The target is a bacterial polymerase nucleotidyl transferase domain-containing protein.

Target sequence: MVPRGKIRRMAERIVERFAPQKVILLGSHARGDATADSDVDFLVVMPFSGSRLNLCIEIRKVLFGFGVPKDVMVLTPEEYEAYKDQPGTIAYPAAREGQVLYAA

Starting binder sequence: DEEERDKLELAEIIALEEAVKLFKEAGLDPSKFFLFSVRHISEGDTYRFVFRFPTPSGDKVGIYVVLKRLSDSEFYVIEIYLVR

Co-folded model of the target and the binder:
Amino acid sequence: MVPRGKIRRMAERIVERFAPQKVILLGSHARGDATADSDVDFLVVMPFSGSRLNLCIEIRKVLFGFGVPKDVMVLTPEEYEAYKDQPGTIAYPAAREGQVLYAA
Amino acid sequence: DEEERDKLELAEIIALEEAVKLFKEAGLDPSKFFLFSVRHISEGDTYRFVFRFPTPSGDKVGIYVVLKRLSDSEFYVIEIYLVR
Repeated sequence: MVPRGKIRRMAERIVERFAPQKVILLGSHARGDATADSDVDFLVVMPFSGSRLNLCIEIRKVLFGFGVPKDVMVLTPEEYEAYKDQPGTIAYPAAREGQVLYAA
Repeated sequence: DEEERDKLELAEIIALEEAVKLFKEAGLDPSKFFLFSVRHISEGDTYRFVFRFPTPSGDKVGIYVVLKRLSDSEFYVIEIYLVR
């Protein structure tokens, strides 16, 4: 499993570069059942316009060099609120199992 | 080990850039999708990636990329295509 200190440093890098509203850890690392090869899954909640895909890629690139497999998702605050109670969406498990690493 | 992880991270970035090109060529709207997950299998100098691009509502598009490593920093695309 990836050490929690490294996960926190990754979240700090995201906060420094993007000033998000929230950074939420989800998946196996949030549940506590991660293995050595488990991805670190981040949901970044922040306002943006235009390409969601490009923003996800830019956040991913900021995390290069940590040597950690990782997944990054981005929602606007409005999308997070709209989807967090809807099963089958990306926000649903984040709201229930996620660990908030940063909140503005 | 760290050296192998560094090579994997570089391969992933290159594969992702190629996947983004195919994503755009397929006419997919980048404002609707984000990169959710990457799965990979590395065997020798061959790197295989599956990228998933969901929408906030949960619909998904996948792209499969196979790279061959030519040197520490140089890769060649063997295969790339949309998956379901």

All structures and effects on binding described here are computed predictions, and none has been tested by experiment.

## Design 1: P30Y

P30Y appears, in the model, to have no effect on binding to the target. The binder's loop residue P30 rests against target S51 and forms backbone hydrogen bonds with target R52 and L53. Tyrosine packs against S51 and L53 but loses those bonds, and the binder's I13, V20 and S31 each give up a contact. The added packing may offset these losses. The starting binder remains the template, the best design so far and the one to which replacements are made.

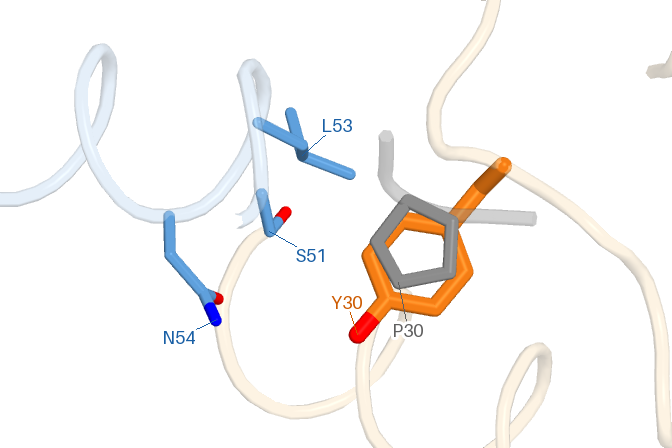
P30Y near target S51, L53 and N54, with the old side chain gray, the new one orange and target residues blue. Here and below, any dashes link polar atoms that lie close in one sampled model; the text follows the consensus of the predictions, so the two can differ.

## Design 2: P56M

Predicted engagement of the target by the P56M variant intensifies greatly. In this binder loop, proline lies against target R52, L75 and Y83. Methionine keeps Y83 and trades the other two for T89. Its long, flexible side chain may settle against this surface better than a rigid ring can, although contacts also shift elsewhere: binder D6 and E17 gain packing, while I13, F33 and F34 each lose a contact. P56M enters the template.

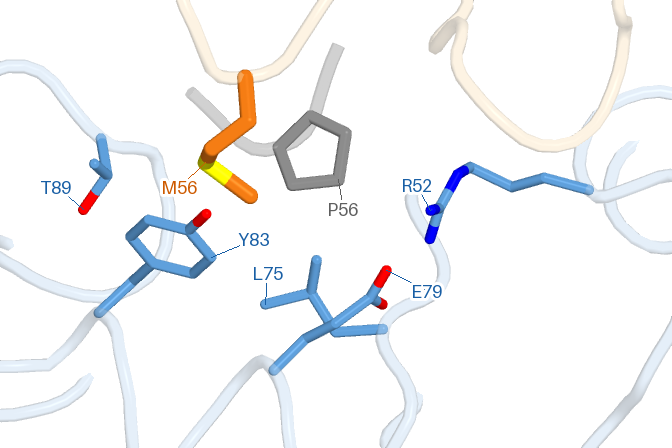
P56M with target R52, L75, E79, Y83 and T89.

## Design 3: E2Y and P30T

The E2Y/P30T variant's predicted engagement with the target likely intensifies. In the binder's first helix, E2 has no stable partner, whereas tyrosine hydrogen bonds to the backbone of target G65. Threonine at binder position 30 preserves the packing on target S51 and L53 and the backbone bond with R52. It also hydrogen bonds to S51 and restores the backbone bond with L53. Either replacement could account for the gain, and both are carried forward.

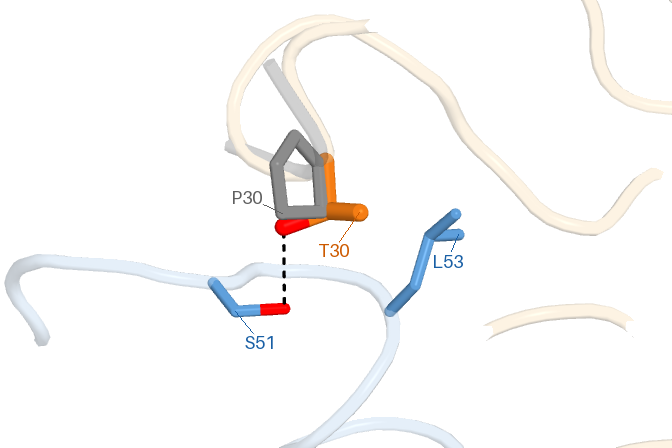
P30T beside target S51 and L53.

## Design 4: E12I, L16E and F36Q

One would expect the E12I/L16E/F36Q variant to bind the target more weakly than the template. Isoleucine at binder position 12 gives up a salt bridge to target R60. Glutamate at 16 supplies a new one and still packs on target I57, as leucine did. On the binder's first strand, glutamine only grazes target D71 and M73, where F36 packed on M73. Moving the salt bridge while making two hydrophobic positions polar seems a poor trade, though the individual costs cannot be separated. The template is retained.

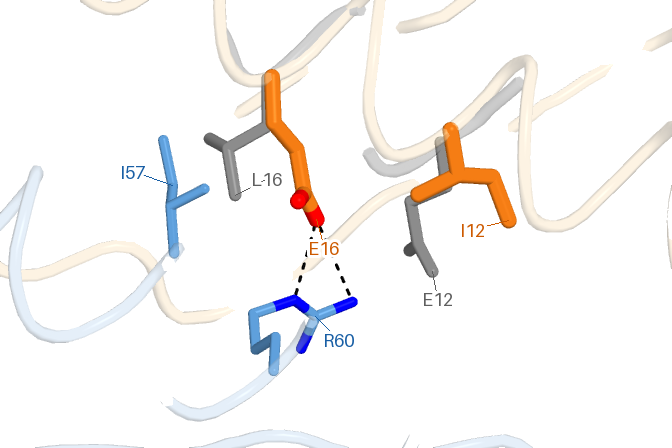
L16E and E12I facing target I57 and R60.

## Design 5: F53Y

With F53Y in place, the binder is predicted to underperform the template by a wide margin. F53, on the binder's second strand, packs against target L53, while tyrosine finds no lasting contact. The added hydroxyl may be hard to accommodate in this hydrophobic spot. The surroundings rearrange too: binder F51 picks up target L53, but binder T30 loses its backbone bond to that residue and M56 leaves target Y83. Phenylalanine stays.

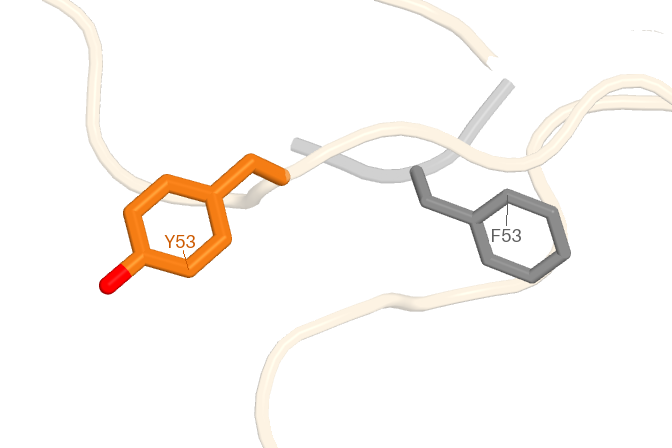
F53Y, with the old binder laid onto the new pose and no target residue close enough to be drawn.

## Design 6: L10K, E17P and L35Q

Predicted affinity after L10K, E17P and L35Q stands far below that of the template. In the template, binder L10 just brushes target F64, E17 packs on target I57 and pairs with K61, and the strand residue L35 lies against target C56 and R60. The variant cannot be placed reliably on the target, so its contacts are unknown. Proline tends to disrupt a helix, and the other replacements make hydrophobic positions polar, so any of the three could contribute. None is kept.

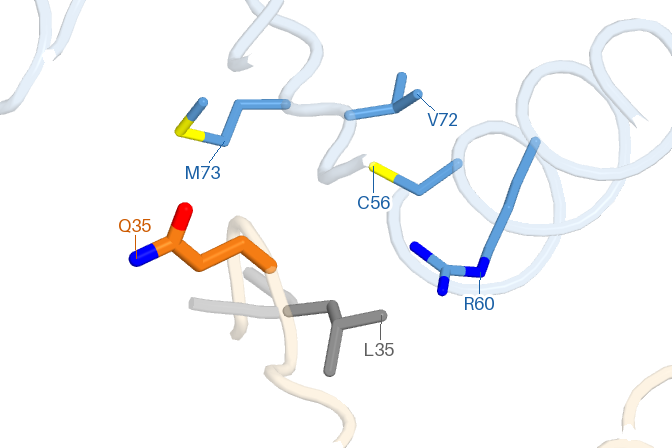
L35Q with target C56, R60, V72 and M73.

## Design 7: Y2Q, E9P and E17I

Together, Y2Q, E9P and E17I appear to impair modeled binding severely. Binder E9 hydrogen bonds to the backbone of target G65, G67 and V68 and forms a salt bridge with K70. Proline retains only its packing on target F64. Glutamine at binder position 2 loses the bond to G65, and isoleucine at 17 keeps target I57 but cannot pair with K61. Stripping so many polar links from one helix plausibly explains the drop, and proline may also distort it. The template is unchanged.

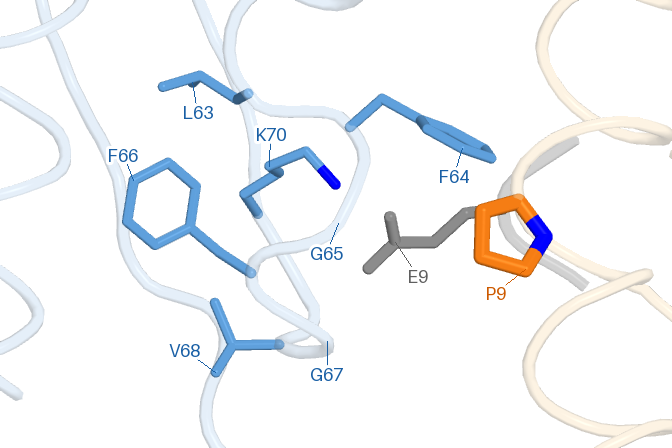
E9P beside target residues L63 through V68 and K70.

## Design 8: F36I

Computed engagement of the target by the F36I variant persists essentially unchanged. Phenylalanine on the binder's first strand packs against target M73, and isoleucine packs against target I90 instead. One hydrophobic contact replaces another, suggesting that this position does not need an aromatic ring. With no clear gain, the template keeps F36.

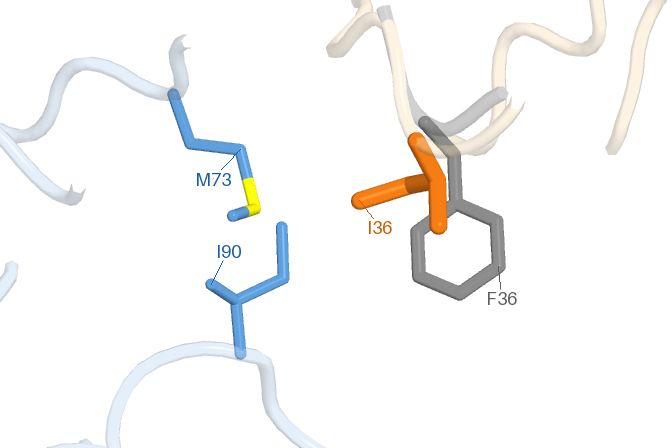
F36I near target M73 and I90.

## Design 9: E12S

The E12S variant's predicted engagement with the target likely fades. Serine is short and uncharged, and it scarcely reaches target R60, the salt bridge partner of binder E12. Elsewhere, binder F36 gains target I90 and binder D6 loses target F64. This single replacement agrees with design 4 in suggesting that an acidic side chain at position 12 is valuable. E12 is retained.

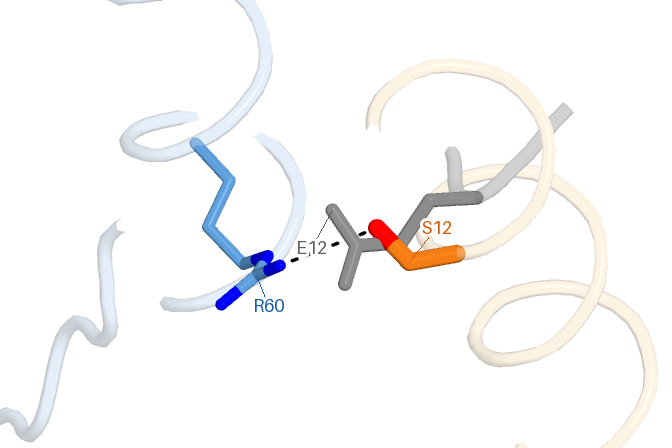
E12S opposite target R60.

## Design 10: F33Y

One would expect the F33Y variant to bind the target about as tightly as the template. Binder F33 sits in a loop and makes only glancing contact with target R52 and L53. Tyrosine packs more fully on L53, without a clear predicted benefit. The extra hydroxyl seems to be tolerated here, unlike at binder position 53. The template keeps phenylalanine.

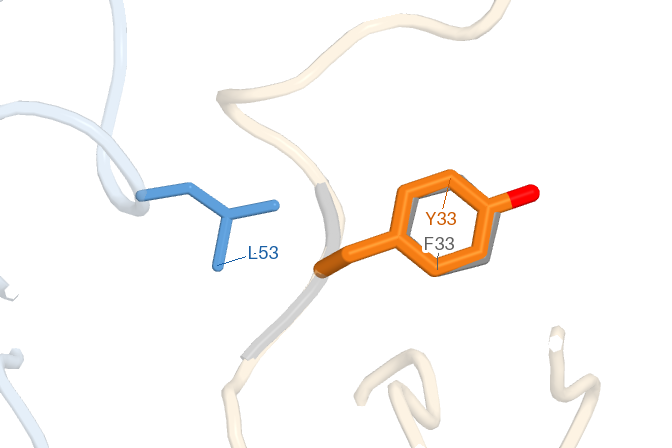
F33Y next to target L53.

## Design 11: E17K and F33I

With E17K and F33I in place, the binder appears in the model to fall far short of the template. No dependable bound arrangement emerges. Lysine would put a positive charge opposite target K61, where binder E17 forms a salt bridge, and isoleucine removes the ring that grazes target R52 and L53. Charge repulsion is a reasonable suspect, but this pair does not isolate it. Neither replacement is adopted.

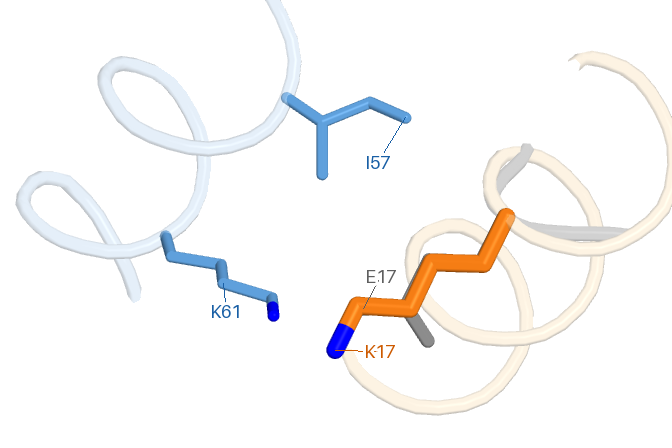
E17K near target I57 and K61, with the variant laid onto the earlier design's pose.

## Design 12: F33M

Computed affinity after F33M stands far below that of the template. Methionine packs on target L53, which phenylalanine only skims, yet binder E17 and V20 lose target I57 and binder T30 no longer packs on target S51. Tyrosine also reaches L53 without such a penalty, so that contact does not explain the result. The phenyl ring may instead help position the binder's loop and helix. F33 stays, and F33I alone might account for the drop in design 11.

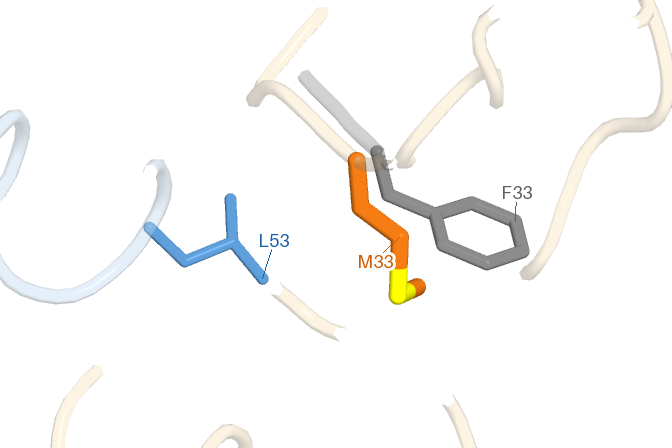
F33M next to target L53.

## Design 13: V38I

V38I appears to improve predicted binding to the target. On the binder's first strand, both valine and isoleucine make only marginal contact with target R60, so the contacts do not explain the gain. Isoleucine keeps the branched shape that suits a strand, and its extra carbon may fill space a little better. V38I joins the template.

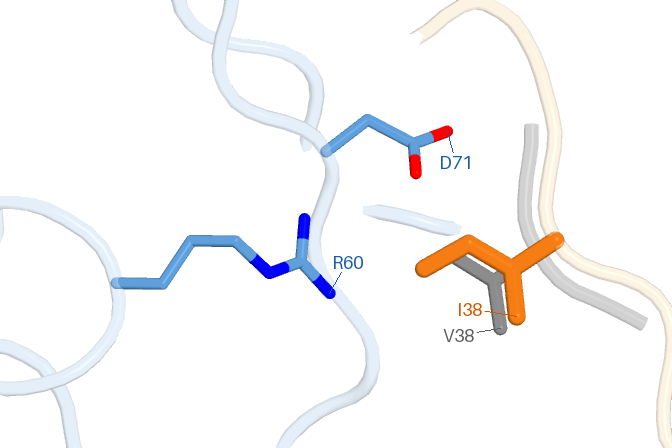
V38I with target R60 and D71.

## Design 14: F34L

Modeled engagement of the target by the F34L variant wanes sharply. F34, on the binder's first strand, packs against target R52 and L75, while the smaller leucine holds only R52. Binder F33 gains a backbone bond to R52, but V20 loses target I57, T30 loses its backbone bond with target L53, and L35 loses target C56. In this setting, leucine seems to leave the surface less well filled. The template is retained.

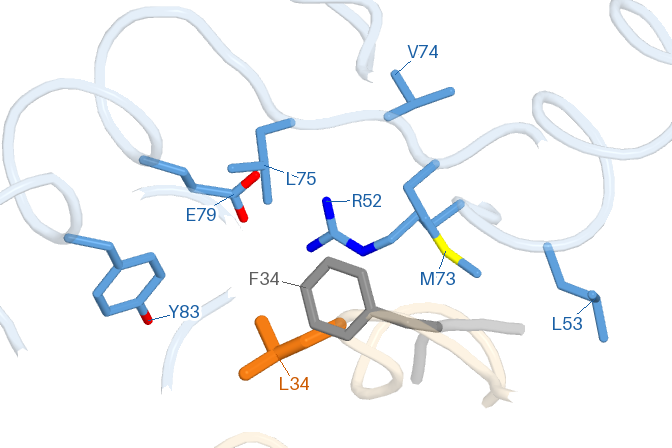
F34L among target residues including R52, M73, L75 and Y83.

## Design 15: K7A and F34L

The K7A/F34L variant's predicted engagement with the target likely fades a great deal. Neither lysine nor alanine at position 7 of the binder's first helix has a steady target partner. Leucine at 34 again keeps target R52 and loses L75. The resemblance to design 14 points to F34L as the main cost, with no rescue from K7A. The template stays as it is.

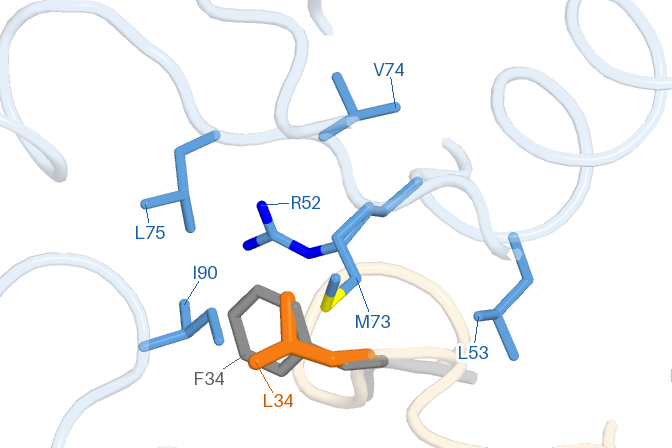
F34L among target residues including R52, M73, L75 and I90.

## Design 16: F34L, S37G and P54K

One would expect the F34L/S37G/P54K variant to bind the target more tightly than the template. Leucine still lacks target L75, but now packs on M73 as well as R52. Binder position 37, on the same strand, has no steady target contact as serine or glycine. On the second strand, lysine at 54 just reaches target G88, where proline had no stable partner.

Since F34L fares badly in designs 14 and 15, one or both of its companions probably change its setting. Adding glycine and removing proline could give the strands the freedom to seat leucine against M73. All three replacements are carried forward.

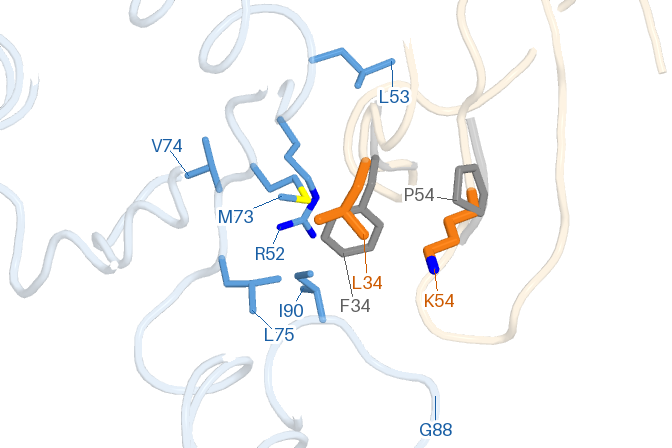
F34L and P54K with target residues including R52, M73, L75 and G88.

## Design 17: F33W

With F33W in place, the binder is predicted to lag far behind the template. Where phenylalanine lightly touches target R52 and L53, tryptophan hydrogen bonds through its backbone to R52, and binder S31 and K32 also gain backbone bonds to that residue. However, binder E9 loses its bond to target G65, T30 its bond to target S51, and V20 its packing on target I57. The bulkier ring may shift the loop at the expense of the wider interface. F33 is retained.

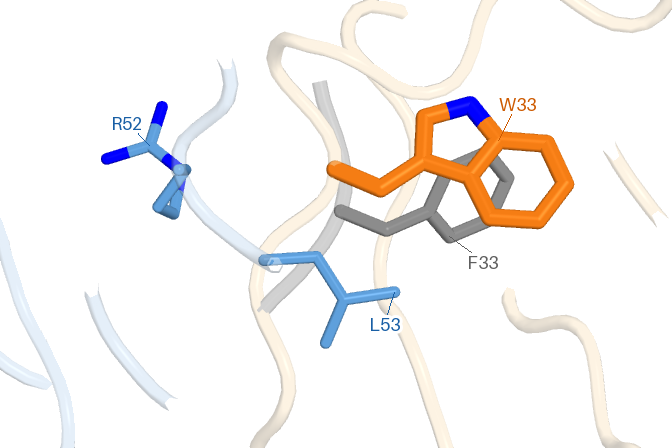
F33W beside target R52 and L53.

## What the predictions favor

The best design overall is design 16, which carries E2Y, P30T, F34L, S37G, V38I, P54K and P56M. Its interface is modeled with confidence, and it is predicted to bind far better than the starting binder.

Final binder sequence: DYEERDKLELAEIIALEEAVKLFKEAGLDTSKFLLFGIRHISEGDTYRFVFRFKTMSGDKVGIYVVLKRLSDSEFYVIEIYLVR

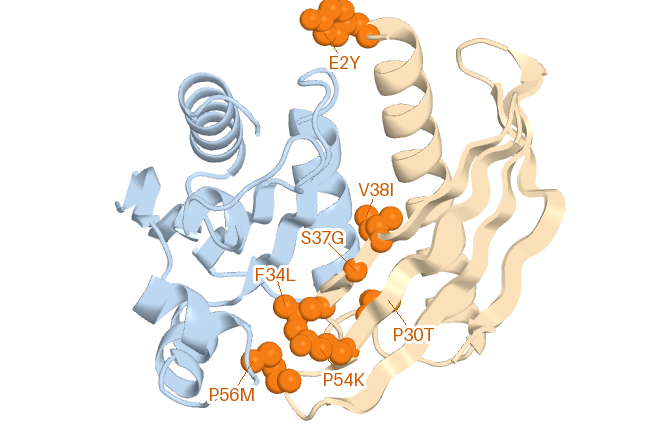
The final complex, with the target pale blue, the binder pale orange and side chains that differ from the start shown as orange spheres.

Along the binder's first helix, the predictions favor glutamates at 9, 12 and 17, facing target K70, R60 and K61 respectively, with E9 also bonding to the backbone of the target's G65–V68 loop. Only position 12 is tested alone. Hydrophobic side chains at binder positions 16, 20, 23, 35 and 53 cover target L53, C56 and I57. In the binder's loops, the favored residues are a small hydrogen-bonding threonine at 30 against target S51–L53, phenylalanine or tyrosine at 33, and methionine at 56 against target Y83 and T89. On the first strand, position 36 accepts phenylalanine or isoleucine, 38 prefers isoleucine to valine, and 34 needs a hydrophobic side chain against target R52 and either L75 or M73.

The predictions argue against removing the helix's acidic residues, adding a hydroxyl at binder position 53, placing methionine or tryptophan at 33, and using leucine at 34 without the accompanying strand replacements. Combinations that put proline in the helix or polar residues at hydrophobic contacts are also disfavored.